The nanobody studied here covers a patch of strands and neighboring loops on an AprI/Inh family metalloprotease inhibitor from the Pseudomonas chlororaphis group. Every structure and outcome below is predicted, with no binding measurements behind it.

Target sequence (possibly one domain of the protein): MTPHTLSCKTATWLLATLTIFYGALTMASSLRLADPSELVGHWQLQQAADPANGCTLDLLQNAALGDGAECLSKWIGEAAVGWFPEPDGIAITGREGSKVIFFSRQKDGLYEARLKSDGLIVLQRAAN

Starting nanobody: EVQLVESGGGLVQAGGSLRLSCVASGIITEMLVGAWYRQPPGNERDWVATIMYLYQFAADSVKGRFTVSRDNAKNTLYLQMNSLEPEDTATYYCWDSTGKIWGQGTLVTVSS

Co-folded model of the target and the binder:
């Protein structure tokens, strides 16, 4: 009779490697950054209070403001001379290159900003 | 071409209500910015209320009493006027940003 000696299986359950899940990837959302060529052209500026007395605002290809820059400058109380696209918006710049107002995108061709007086202004594509 | 036609004006006693309508006709698929203005007898045309995108705005003198709304399916802008006062007496005009045009107006008279 040969004795059966079963060696005990070393079952070491080291299951530490499968529990590392980082769900941070699902929470990231990208903001839309418009190409400057999408924004160049003629726009209308309107205040929510008294929209019939608005202005045209021209966004030029060289990142300058054209017609309507003085109208916008009057409304915001400081010089508006340039623009550039930002994520989900258009930044307006002053003579020193700092952002003086930001227009937030509501949909393609429609942007809004708040004046220091808390008045709402809207920037929308001009009808041709 | 685009035309705006206001309706719903008339004579009403103080404390009463009216609803004004502004129907846009012609080639208009959406009124992006719509507004109501009023011209009291012998005075300048004054802003009353605006609807733009998701937002509604009203002049302080009518805030809480007047509500602007829009029905895009009917190309119609509304002004609901509640708790009317004699100083609300005016010709009411609608304005549309698409055509930059005015309607012909509708008279509202509020008697004491």
């Amino acid at each position: 009779m040969t004795p059966h000696t079963l060696s005990c299986k070393t079952a070491t359950w080291l299951l530490a490697t499968l529990t590392i899940f980082y769900g941070a990837l699902t929470m990231a959302s990208s903001l839309r950054l418009a190409d400057p060529s999408e924004l160049v052209g003629h726009w209308q500026l309107q205040q929510a209070a008294d929209p019939a007395n608005g202005c045209t605002l021209d966004l030029l290809q060289n990142a300058a403001l054209g017609d309507g820059a003085e109208c916008l400058s009057k409304w915001i109380g400081e010089a508006a001379v340039g623009w550039f696209p930002e994520p989900d918006g258009i930044a307006i710049t002053g003579r020193e290159g700092s952002k003086v107002i930001f227009f937030s995108r509501q949909k393609d061709g429609l942007y809004e900003a708040r004046l220091k007086s808390d008045g709402l202004i809207v920037l929308q594509r001009a009808a041709n | 071409e685009v035309q705006l036609v206001e309706s719903g004006g008339g004579l009403v006693q103080a404390g009463g209500s009216l609803r004004l309508s502004c129907v846009a006709s012609g080639i208009i698929t959406e009124m992006l910015v719509g507004a109501w203005y009023r011209q009291p007898p012998g005075n300048e045309r004054d802003w009353v209320a605006t609807i733009m995108y998701l937002y509604q705005f009203a002049a302080d003198s009518v805030k809480g009493r007047f509500t602007v709304s829009r029905d895009n399916a009917k190309n119609t802008l509304y002004l609901q006027m509640n708790s009317l006062e004699p100083e609300d007496t005016a010709t009411y005009y609608c304005w549309d940003s698409t055509g930059k045009i005015w309607g012909q107006g509708t008279l509202v008279t509020v008697s004491s």

Numbering is sequential along each chain and follows no antibody scheme. Each step mutates the template, the best nanobody so far, and is compared with it.

## Step 1

What follows from T50N and Y55W in CDR2? Binder Thr50 hydrogen-bonds to the backbone of target Ala48 and packs against Ala48 and Pro51, while binder Tyr55 grazes target Glu112 and Leu120.

The pair ranks far worse and is dropped. No reliable pose emerges, so the new contacts are unknown. Asparagine may fit threonine's niche poorly, or tryptophan may be too bulky.

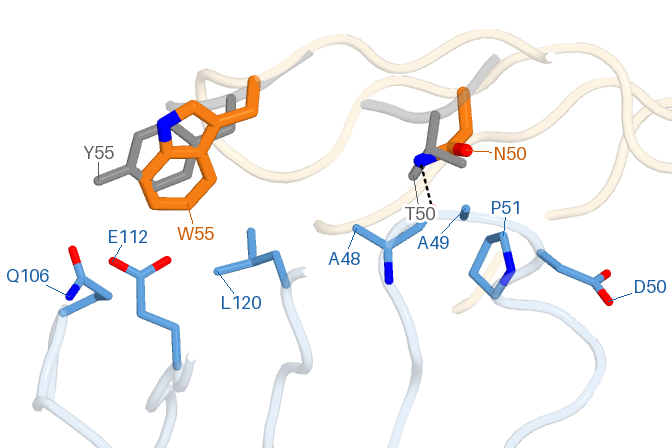
T50N and Y55W near target Ala48, Pro51, Glu112 and Leu120, with old side chains gray, new ones orange and target residues blue. Only one of the repeated predictions is pictured each time, with dashes for its possible hydrogen bonds; the text counts only contacts that most of the models share.

## Step 2

Binder Val33, in CDR1, rests on target Pro51, and binder Thr50 still bonds to target Ala48. How do V33P and T50I fare?

They are predicted to be strongly deleterious, and the template stays. The pose is again uncertain. Isoleucine lacks threonine's hydrogen-bonding hydroxyl, and proline could distort CDR1.

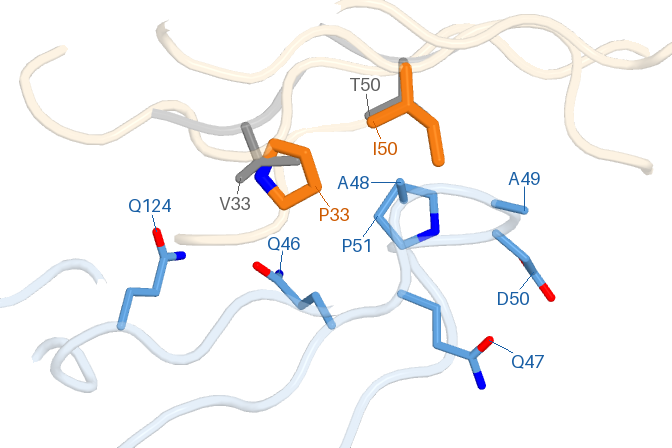
T50I and V33P, laid onto the template's pose, near target Ala48 and Pro51.

## Step 3

What about E30L with Y53R? Binder Glu30 forms a salt bridge with target Lys107, and binder Tyr53 lies against target Gln106 and Leu110.

This step is computed to be unfavorable and is not kept. Leu30 makes no lasting contact, and Arg53 brings a positive charge close to target Lys107. Trading attraction for repulsion is the likely cost.

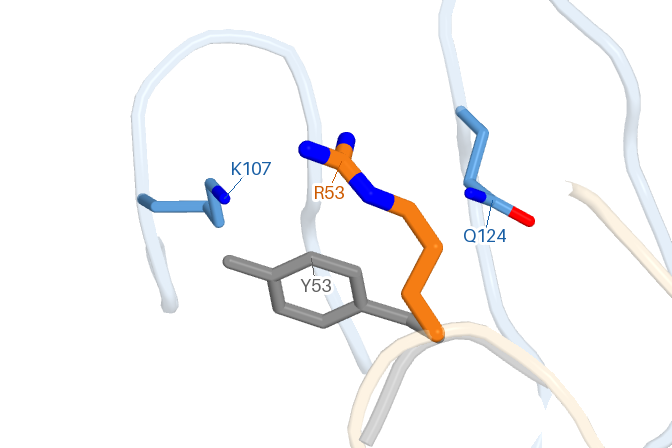
Y53R near target Lys107, with the old binder laid onto the new pose.

## Step 4

Binder Phe57, in CDR2, packs against target Ala48 and Leu120, while Ser97, in CDR3, brushes target Gln46 and Gln124. What do F57I and S97R do?

The variant is predicted to bind far worse and is discarded. Without a trustworthy pose the cause is open, though isoleucine lacks the ring's broad surface and arginine may need too much room.

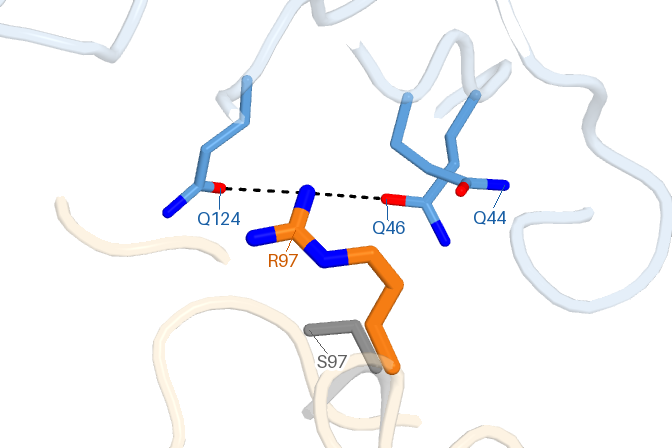
S97R near target Gln44, Gln46 and Gln124.

## Step 5

How does the design respond to M52L and Y53G? Binder Met52 contacts target Ala48, Leu120 and Val122, and binder Tyr53 covers target Gln106 and Leu110.

The change is predicted to be about neutral, so the template stands. Leu52 retains target Leu120 and Val122, while Gly53 has no stable contact. The tyrosine ring appears dispensable, unless leucine offsets its loss.

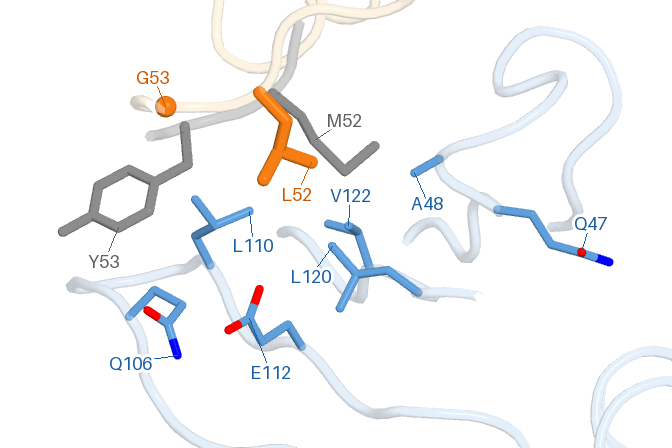
M52L and Y53G near target Gln106, Leu110, Leu120 and Val122.

## Step 6

What if M52L comes with V33F instead? Binder Met52 sits on target Ala48, Leu120 and Val122, and binder Val33 touches only target Pro51.

This combination ranks better and becomes the template. Phe33 spans target Gln46, Pro51 and Val122, while Leu52 only skims the surface. Since M52L also appeared in the neutral step 5, the ring's wider coverage is the likelier cause, although no variant tests it alone.

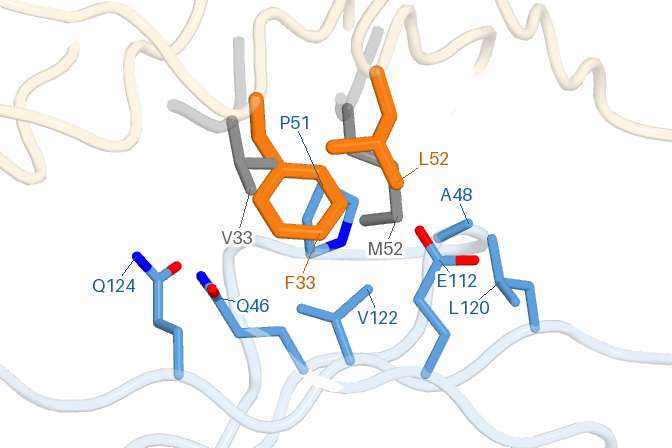
V33F and M52L near target Gln46, Pro51, Leu120 and Val122.

## Step 7

Binder Tyr55 just reaches target Glu112, and binder Lys100, in CDR3, just reaches target Gln44. What is the effect of Y55K and K100L?

Both are carried forward, as the pair is predicted to be beneficial. Lys55 forms a salt bridge with target Glu112, and Leu100 settles against target Gln44. Each turns a marginal contact into a firmer one, so either may contribute.

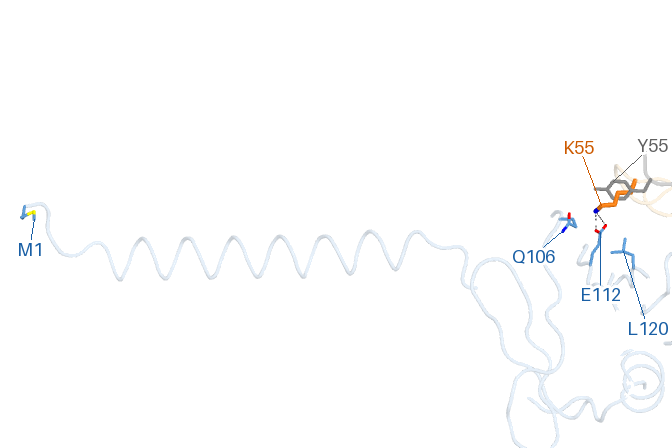
Y55K near target Gln106, Glu112 and Leu120.

## Step 8

Where do A35V and L100S lead? Binder Ala35, in CDR1, meets target Pro51, and binder Leu100 leans on target Gln44.

The result ranks worse and is set aside. Val35 still meets target Pro51, but binder Tyr37 no longer does, and Ser100 loses target Gln44. Serine is probably too short, and valine may crowd the proline.

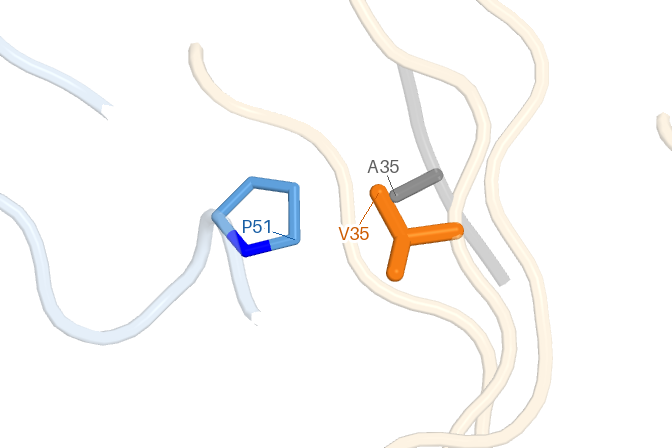
A35V beside target Pro51.

## Step 9

Binder Tyr53 now lies along target Gln106, Lys107 and Leu110, and binder Phe57 covers target Ala48 and Leu120. What happens with Y53W and F57K?

The mutations are computed to be highly unfavorable, leaving the template as it is. Trp53 keeps target Lys107 and Leu110. Lys57 keeps target Leu120 but loses Ala48 and approaches the positive Arg114. Repulsion and lost packing plausibly matter, though tryptophan may share the blame.

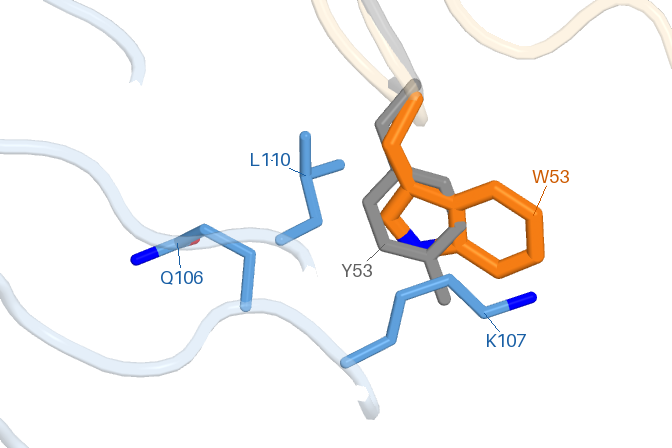
Y53W near target Gln106, Lys107 and Leu110.

## Step 10

How do Y53D, K55T and T98H perform together? Binder Tyr53 contacts target Gln106, Lys107 and Leu110, binder Lys55 pairs with target Glu112, and binder Thr98 grazes target Ala127.

They are predicted to be harmful and are not adopted. Asp53 and Thr55 lose steady contact, and His98 still only grazes target Ala127. Because removing the ring at 53 was tolerated in step 5, the broken salt bridge is the stronger suspect.

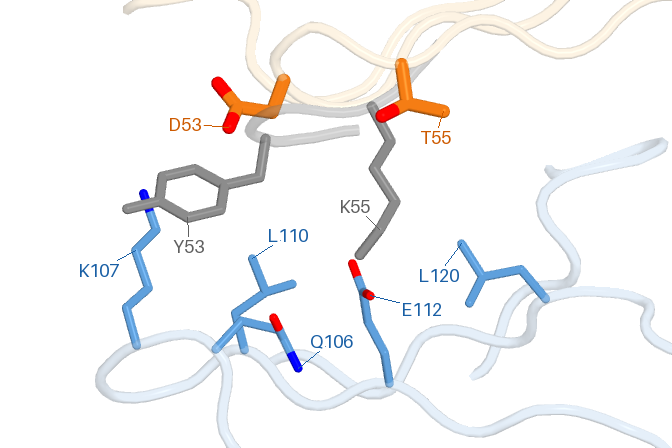
Y53D and K55T near target Gln106, Lys107, Leu110 and Glu112.

## Step 11

Binder Phe33 bridges target Gln46, Pro51 and Val122, and binder Leu100 packs against target Gln44. What comes of F33E and L100V?

This variant is predicted to bind worse, and the template is retained. Glu33 keeps target Pro51 and hydrogen-bonds to Gln124 but gives up Gln46 and Val122, while Val100 falls short of target Gln44. The new bond apparently cannot repay the lost packing.

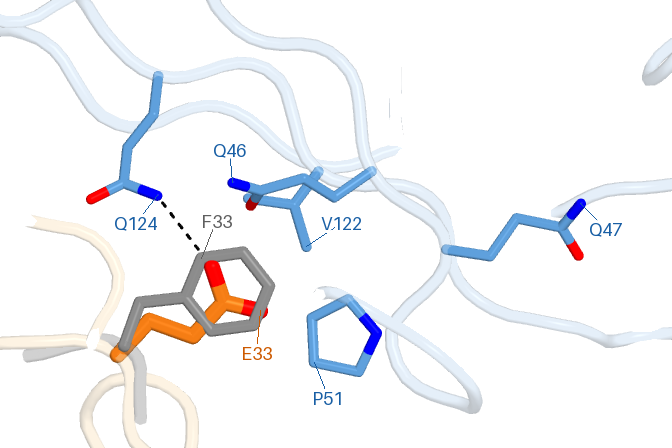
F33E near target Gln46, Pro51, Val122 and Gln124.

## Step 12

What do L54D, S97A and T98Y bring? Binder Leu54 has no lasting target contact, binder Ser97 now hydrogen-bonds to target Gln124, and binder Thr98 brushes target Ala127.

The trio is predicted to be helpful and enters the template. Ala97 bonds through its backbone to target Gln46 and Gln124, and Tyr98 packs against target Ala127, suggesting a closer CDR3 fit. Asp54 stays off the target, so contacts do not explain any part it plays.

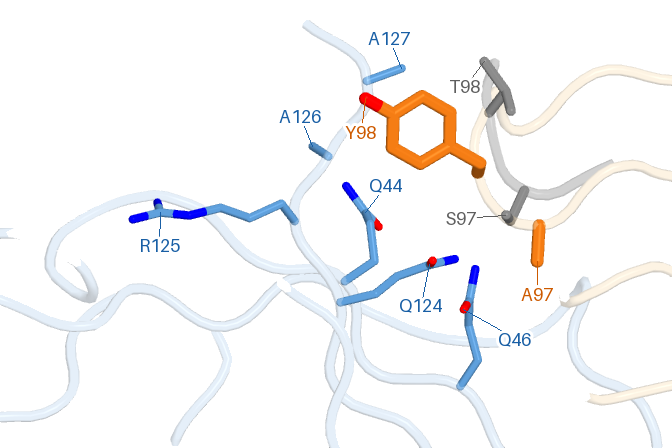
S97A and T98Y near target Gln46, Gln124 and Ala127.

## Step 13

Binder Tyr53 rests on target Gln106 and Leu110, while binder Gly99 makes no stable contact. How do Y53L and G99N compare with the template?

They rank better, and both are kept. Leu53 packs against target Gln106, and Asn99 lightly touches target Ala127. The backbones of binder Ala97 and Tyr98 gain hydrogen bonds to target Gln44. Asparagine may steady CDR3, but its effect cannot be separated from leucine's.

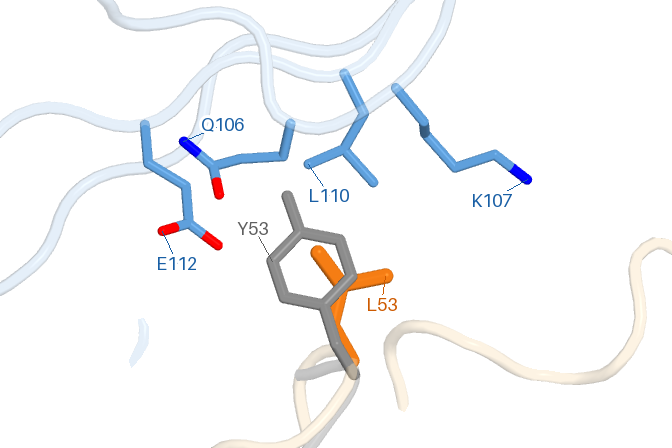
Y53L near target Gln106, Lys107 and Leu110.

## Step 14

What changes with L52I and A97G? Binder Leu52 contacts target Leu110, Glu112 and Val122, and the backbone of binder Ala97 bonds to target Gln44, Gln46 and Gln124.

The pair is predicted to be harmless but no real gain, so the template stays. Ile52 packs against target Ala48 and Val122, and Gly97 preserves the same backbone bonds, although binder Tyr98 loses its bond to target Gln44. Position 52 seems to accept several nonpolar shapes, and 97 seems to work through its backbone.

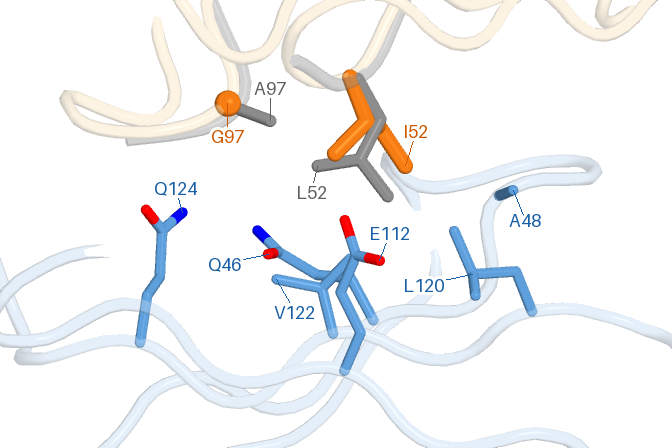
L52I and A97G near target Gln46, Ala48, Val122 and Gln124, with the old binder laid onto the new pose.

## Step 15

Binder Phe33 covers target Gln46, Pro51 and Val122, and binder Ala97 makes backbone bonds to target Gln44, Gln46 and Gln124. What results from F33K and A97Q?

The variant ranks far worse and is rejected. Lys33 merely skims target Gln124. Gln97 adds packing and a hydrogen bond at target Gln46 but loses the backbone bond to Gln44. As in step 11, replacing the ring with a charge probably costs packing, and glutamine may also displace CDR3.

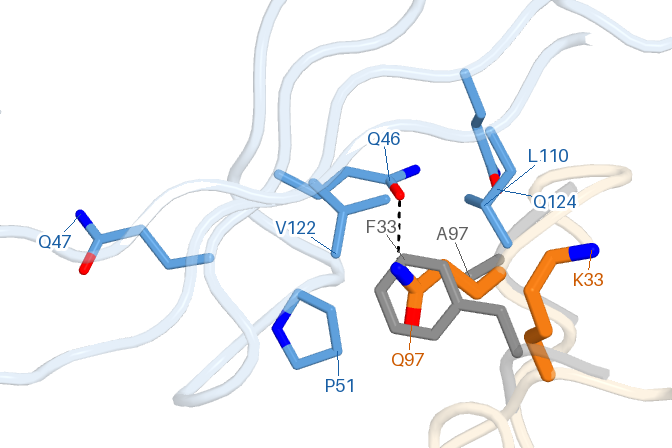
A97Q and F33K near target Gln46, Pro51, Val122 and Gln124.

## Step 16

How do L32G, F57M and L100F fare? Binder Leu32 lies against target Lys107, binder Phe57 against target Ala48 and Leu120, and binder Leu100 against target Gln44.

Together they are computed to be unfavorable and are left out. Gly32 loses steady contact, and Met57 retains only target Ala48. Phe100 still meets target Gln44, but the CDR3 backbone bonds to that residue disappear. Any of these losses could be responsible.

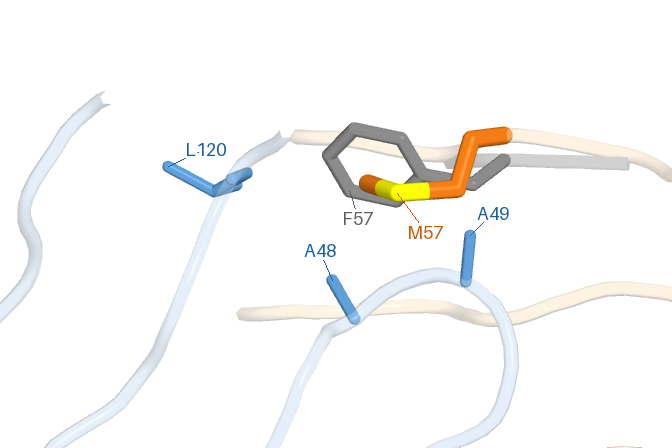
F57M near target Ala48, Ala49 and Leu120.

## What the target wants

The best design comes from step 13 and carries V33F, M52L, Y53L, L54D, Y55K, S97A, T98Y, G99N and K100L. It ranks far better than the start, and its interface is predicted with confidence.

Final nanobody: EVQLVESGGGLVQAGGSLRLSCVASGIITEMLFGAWYRQPPGNERDWVATILLDKQFAADSVKGRFTVSRDNAKNTLYLQMNSLEPEDTATYYCWDAYNLIWGQGTLVTVSS

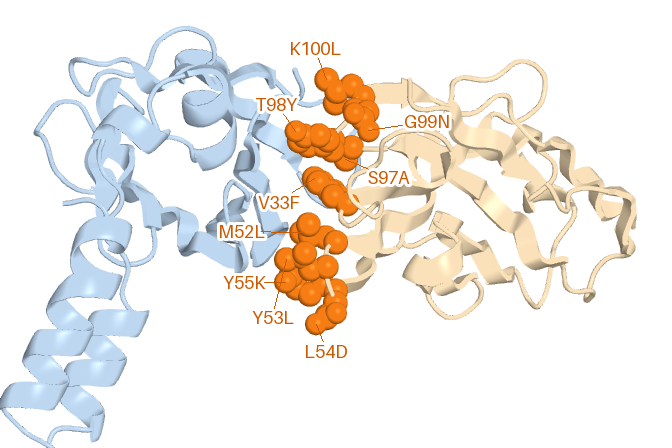
The final complex, with the target pale blue, the binder pale orange and side chains that differ from the start as orange spheres.

The predictions favor enclosing the target's Ala48 to Ala52 loop. Binder Thr50 supplies a hydroxyl for the Ala48 backbone, and the small Ala35 meets target Pro51. The unmutated binder residues Tyr37, Trp47, Trp95 and Trp102 line this loop, with Tyr37 also hydrogen-bonding to target Asp50 and Ala52.

Across the strands, the favored binder has phenylalanine at 33 and 57, nonpolar side chains at 32 and 52, and lysine at 55 opposite target Glu112. Position 53 is more forgiving, with leucine in the best design. In CDR3, the predictions favor a small residue at 97 whose backbone can reach the target's glutamines, tyrosine at 98 over target Ala127, and leucine at 100 against target Gln44.

Mutations always come in groups here, so individual preferences remain inferences. With that caution, the predictions argue against replacing binder Thr50 or Phe57, putting a charge or proline at 33, placing a long side chain at 97, shortening Leu100, or bringing positive charge near target Lys107 or Arg114.